Biochemist: The target is Sterile alpha motif domain-containing protein 13.

Target sequence: MRGVAEVKEPCSLPMLSVDMEHKENGSVGVKNSMENGRPPDPADWAVMDVVNYFRTAGFEEQASAFQEQEIDGKSLLLMTRNDVLTGLQLKLGPALKIYEYHVKPLQTKHLKNNSS

Starting minibinder sequence: SRAARIAELLARIIRLGRGNQEILDAVIDYLIDQVEELAGSSASPAAYEEILEEIEENLEAVVEVLERQ

Every structure and outcome discussed here comes from computation, not measurement.

What do E54D and V65L do to the starting binder?

Structural biologist: Predicted affinity falls, so the starting design remains our template, the best so far. In the binder's third helix, E54 forms a salt bridge with target K91, and V65 nestles among target L96, K97, E100 and Y101. The variant cannot be placed reliably. Aspartate may be too short or leucine too bulky, but their effects cannot be separated.

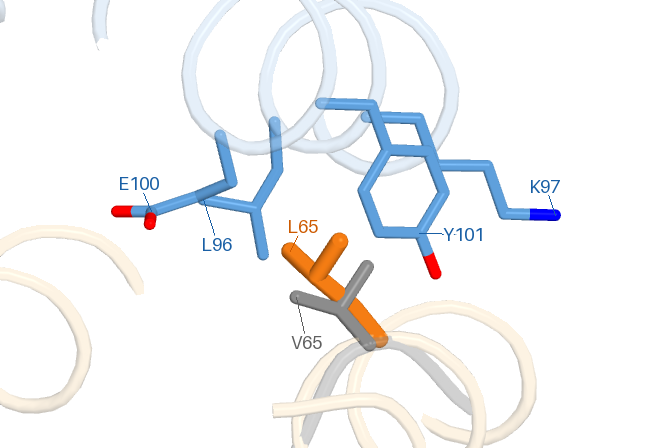
V65L overlaid on the template's pose near target L96, K97, E100 and Y101, with the old side chain gray, the new one orange and target residues blue. Each close-up shows one of several predicted models, with close polar atoms joined by dashes; the discussion ignores those that don't recur across predictions.

Biochemist: What about E50A with A61D?

Structural biologist: The pair is predicted to improve binding, and this design becomes the template. Binder position 50 makes no lasting target contact in either form. At 61, also in the third helix, aspartate keeps alanine's contact with target G93 and adds packing and a salt bridge with target K97. That charge pairing is the likelier cause, although neither substitution appears alone.

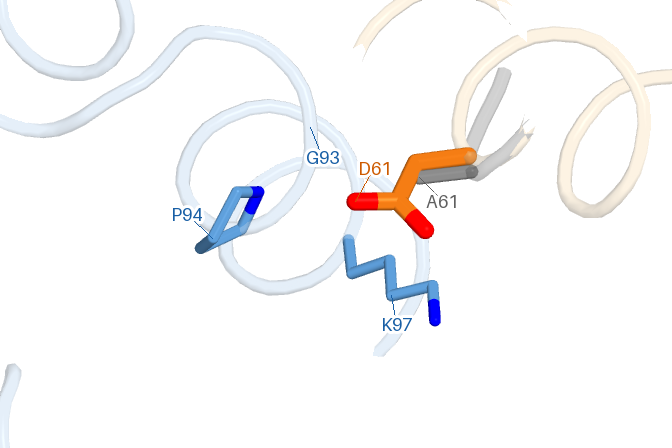
A61D beside target G93, P94 and K97.

Biochemist: And A26D, in the second helix?

Structural biologist: Predicted affinity rises sharply, and D26 joins the template. The alanine only grazes target L85 and L92, whereas aspartate forms a salt bridge with target R81. Elsewhere, binder E64 gains packing against target K97. The benefit probably comes from giving an underused position a negative charge within reach of the arginine.

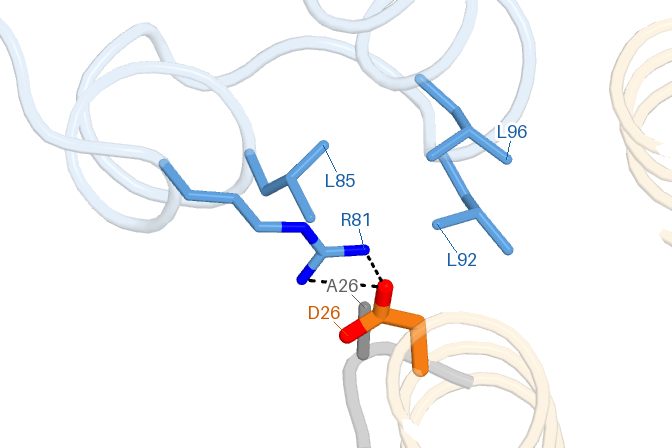
A26D with target R81, L85, L92 and L96.

Biochemist: How does a design with E22Q and N58K fare?

Structural biologist: It is expected to be a much weaker binder and is set aside. Binder E22, in the second helix, lies against target R81 and pairs with its charge. N58, in the third, hydrogen-bonds to the backbone of target L92 and G93. No dependable arrangement emerges for the variant. Glutamine lacks the charge and lysine lacks the compact amide, so either could be responsible.

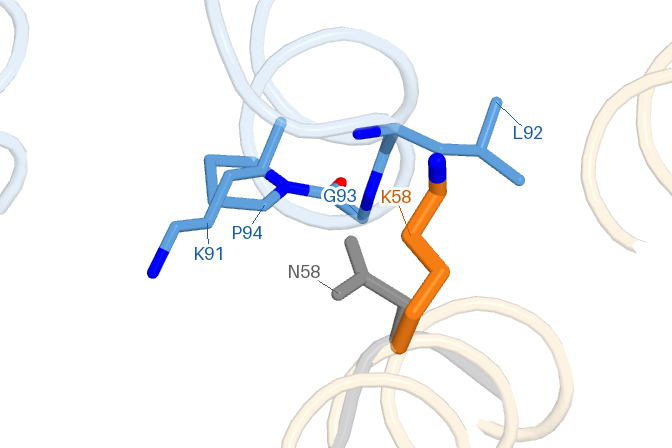
N58K overlaid on the template's pose near target K91, L92, G93 and P94.

Biochemist: What happens with I23E?

Structural biologist: Predicted affinity falls steeply, so the template keeps I23. This second-helix isoleucine rests against target L96. The variant's placement is uncertain, but a charged carboxylate would presumably be a poor partner for that leucine, since it gains little in return for shedding water.

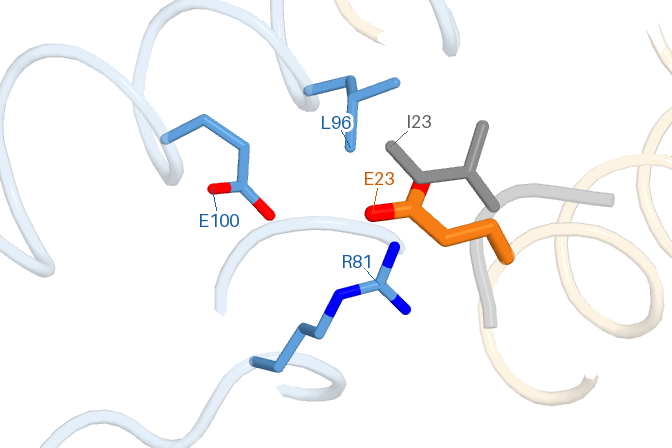
I23E with target R81, L96 and E100.

Biochemist: Suppose E54D is combined with N58H?

Structural biologist: That is predicted to impair binding severely, and neither is kept. In the template, E54 leans on target K91 while N58 bonds to the neighbouring target backbone. The variant has no trustworthy bound structure. Backbone hydrogen bonds demand precise geometry, which a histidine ring may fail to supply, though the shorter acid could also contribute.

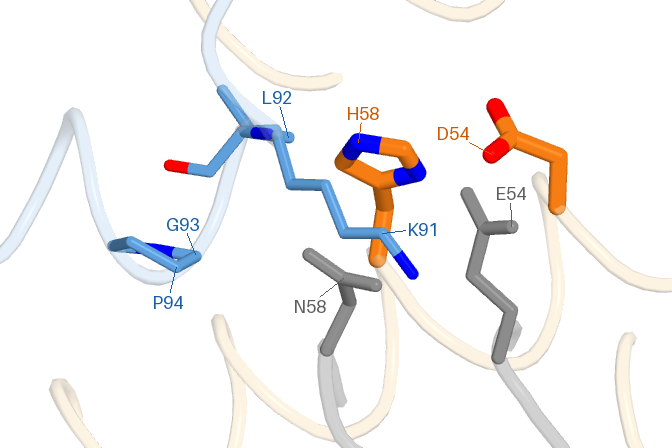
N58H and E54D near target K91, L92, G93 and P94.

Biochemist: What does V62P do?

Structural biologist: This design is expected to bind far more weakly, so valine stays. Binder V62 sits against target L92 and L96, and with proline no convincing complex is found. Proline lacks the backbone hydrogen a helix needs, so it may distort the third helix as well as disturb that nonpolar contact.

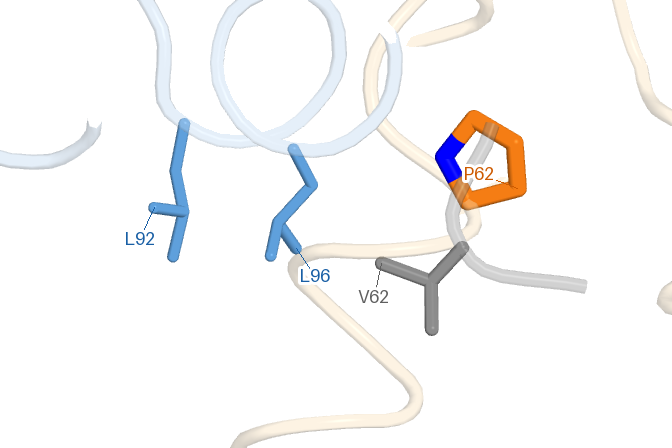
V62P beside target L92 and L96.

Biochemist: How about I23M?

Structural biologist: Predicted affinity drops a long way, and the template is unchanged. Methionine is nonpolar, like the isoleucine touching target L96, yet the variant cannot be positioned with confidence. I infer that this site needs a particular shape, which a flexible, unbranched chain does not provide.

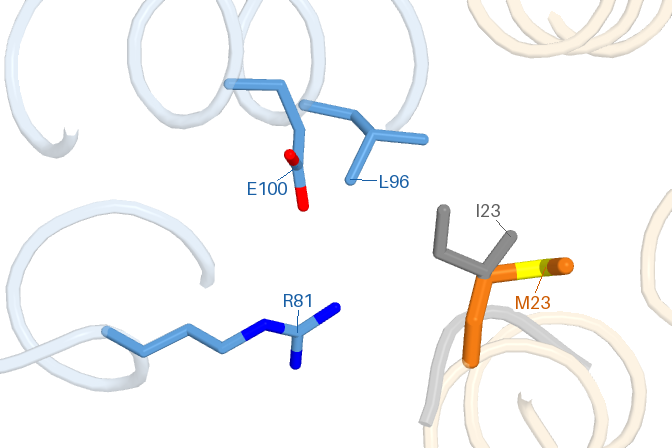
I23M overlaid on the template's pose near target R81, L96 and E100.

Biochemist: And E22Y together with I23L?

Structural biologist: They are predicted to impair binding greatly, and both are dropped. Tyrosine at 22 only brushes target R81, giving up glutamate's packing and salt bridge. Leucine at 23 still meets target L96. The lost charge pair is the visible difference, but this design cannot assign the damage to it.

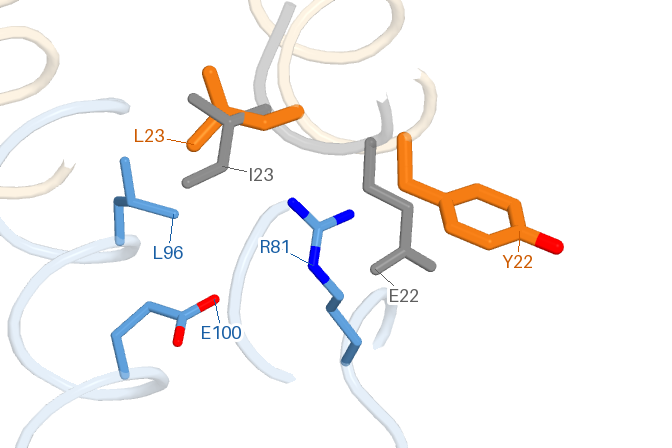
I23L and E22Y with target R81, L96 and E100.

Biochemist: What is the effect of V27L?

Structural biologist: The design is expected to be a weaker binder, so V27 remains. At this second-helix position, valine and leucine alike make only glancing contact with target L92. The contacts do not explain the decline.

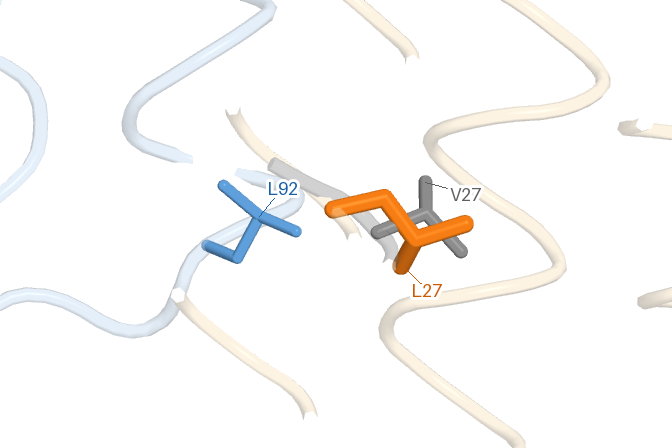
V27L beside target L92.

Biochemist: What about D61E with E64K?

Structural biologist: Predicted affinity falls heavily, and the template stands. Its D61 and E64, about a turn apart on the third helix, each press against target K97 and form a salt bridge with it. The variant's contacts are unresolved. Lysine at 64 would plausibly repel K97, and the longer acid at 61 may fit less well.

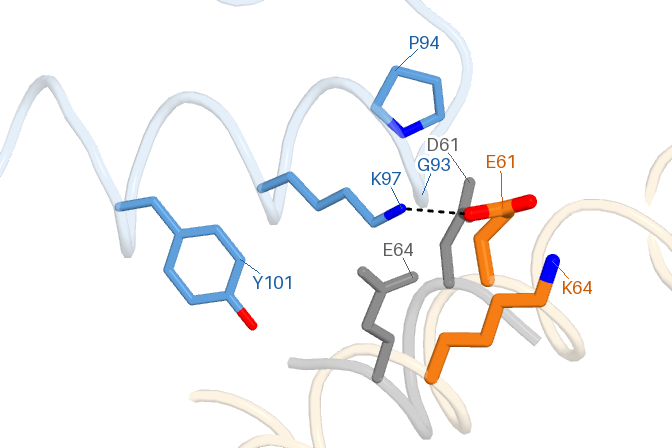
D61E and E64K near target G93, P94, K97 and Y101.

Biochemist: What does I23L do by itself?

Structural biologist: It is expected to make a much weaker binder, so isoleucine is retained. Both isomers contact target L96, leaving no obvious explanation, although the position of the branch may matter. It also means that the earlier loss with E22Y and I23L need not come from the tyrosine.

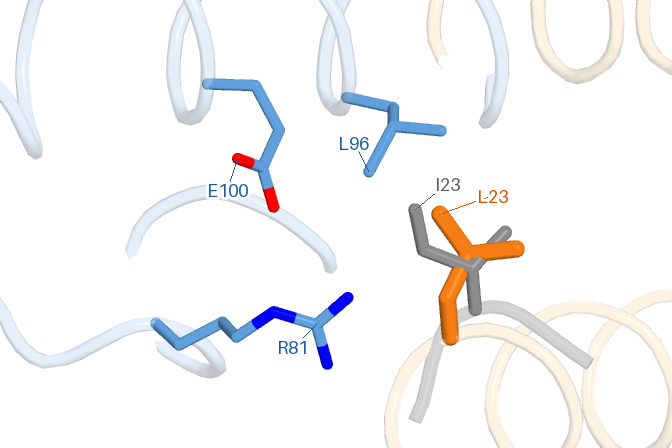
I23L with target R81, L96 and E100.

Biochemist: How do D26E and E64H fare together?

Structural biologist: A large fall in predicted affinity rules the pair out. Binder E26 keeps the salt bridge to target R81 and reaches target L85. H64 still touches target K97 and gains packing and a hydrogen bond with target Y101, but the K97 salt bridge disappears. Binder I23 also loses contact with target L96. These losses may outweigh the new interactions.

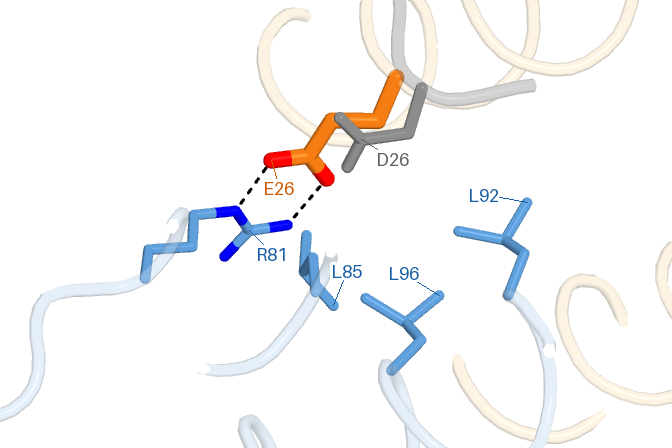
D26E with target R81, L85, L92 and L96.

Biochemist: And V27F?

Structural biologist: It is predicted to impair binding badly and is not carried forward. Valine's light touch on target L92 gives way to no consistent target contact. Since leucine also fares worse here, larger side chains may disturb the binder's own packing, though the interface contacts cannot establish that.

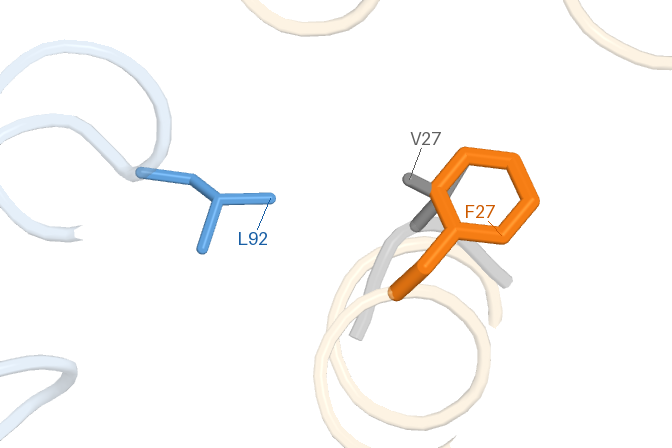
V27F near target L92.

Biochemist: What happens with A4R and Y30M?

Structural biologist: Predicted affinity rises, and both enter the template. Binder position 4, in the first helix, has no persistent target contact before or after. In the second helix, M30 lies against target L92 as the tyrosine does. Binder D26 gains contact with that leucine while V62 loses it. Flexible methionine may let the helices settle differently, but a contribution from R4 cannot be excluded.

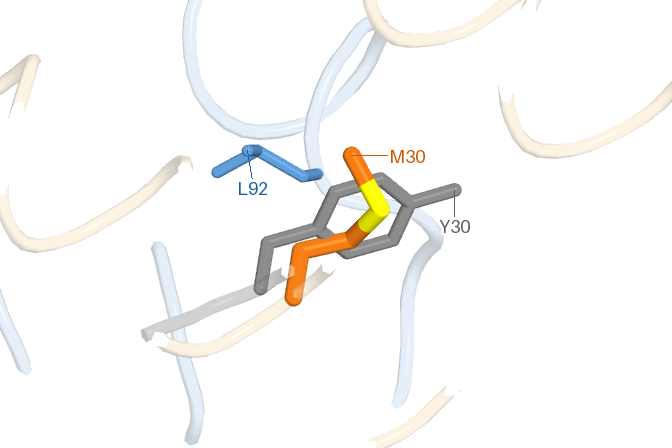
Y30M beside target L92.

Biochemist: What about I23Y with Q69H?

Structural biologist: This design is expected to be a weaker binder, leaving the template as it is. Y23 keeps the contact with target L96 and adds packing and a hydrogen bond with target E100, while binder V62 regains target L92. At the binder's tail, residue 69 only skims E100 in either form. The contacts do not account for the result, so added interactions are no guarantee of improvement.

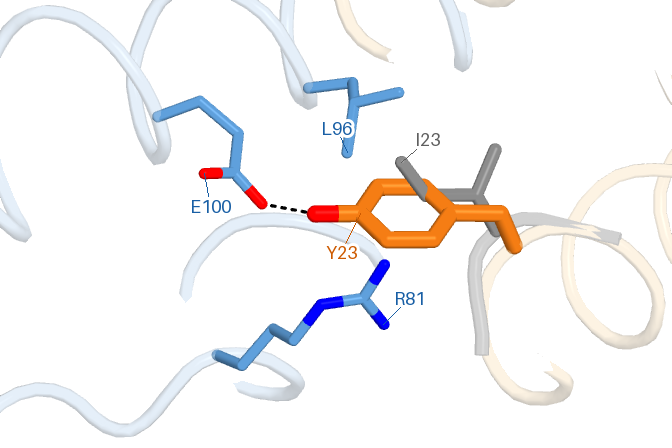
I23Y with target R81, L96 and E100.

Biochemist: And D26E on its own?

Structural biologist: Predicted affinity falls sharply, so aspartate stays. Glutamate preserves the salt bridge with target R81 but trades contact with target L92 for L85, and binder I23 again parts from target L96. The extra methylene may push the second helix out of its preferred position, which would fit both designs containing D26E.

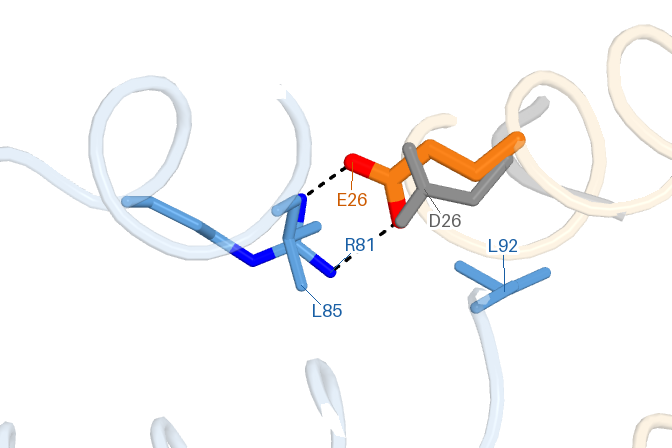
D26E with target R81, L85 and L92.

Biochemist: Which design is best overall?

Structural biologist: The one carrying A4R, A26D, Y30M, E50A and A61D. It is expected to be a much stronger binder than the starting design, and its interface is predicted with confidence.

Final sequence: SRARRIAELLARIIRLGRGNQEILDDVIDMLIDQVEELAGSSASPAAYEAILEEIEENLEDVVEVLERQ

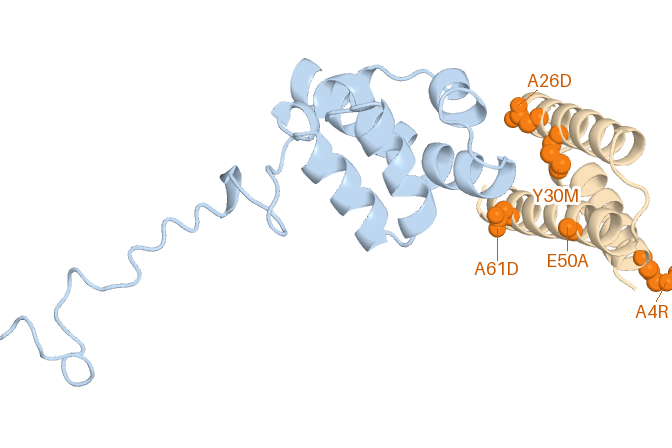
The final complex, with the target pale blue, the binder pale orange and side chains that differ from the start as orange spheres.

Biochemist: So what does this target want from a binder?

Structural biologist: The predictions favor a closely fitted nonpolar patch flanked by acids. Binder E22 and D26 pair with target R81, while binder D61 and E64 pair with target K97. The clearest evidence is at position 26, where aspartate far outperforms both alanine and glutamate, so length appears to matter alongside charge.

Between these charges, binder I23 meets target L96, M30 meets target L92, and V65 fits among target L96, K97, E100 and Y101. The small amide of binder N58 bonds to the backbone of target L92 and G93. At the edges, binder E54 and R68 rest on target K91 and Y101, respectively.

The predictions argue against replacing the binder's isoleucine at 23, even with leucine or methionine, enlarging its valine at 27, or putting proline at 62. They also favor preserving its acids at 22, 54, 61 and 64, asparagine at 58 and valine at 65, although that advice rests on paired substitutions and is less certain.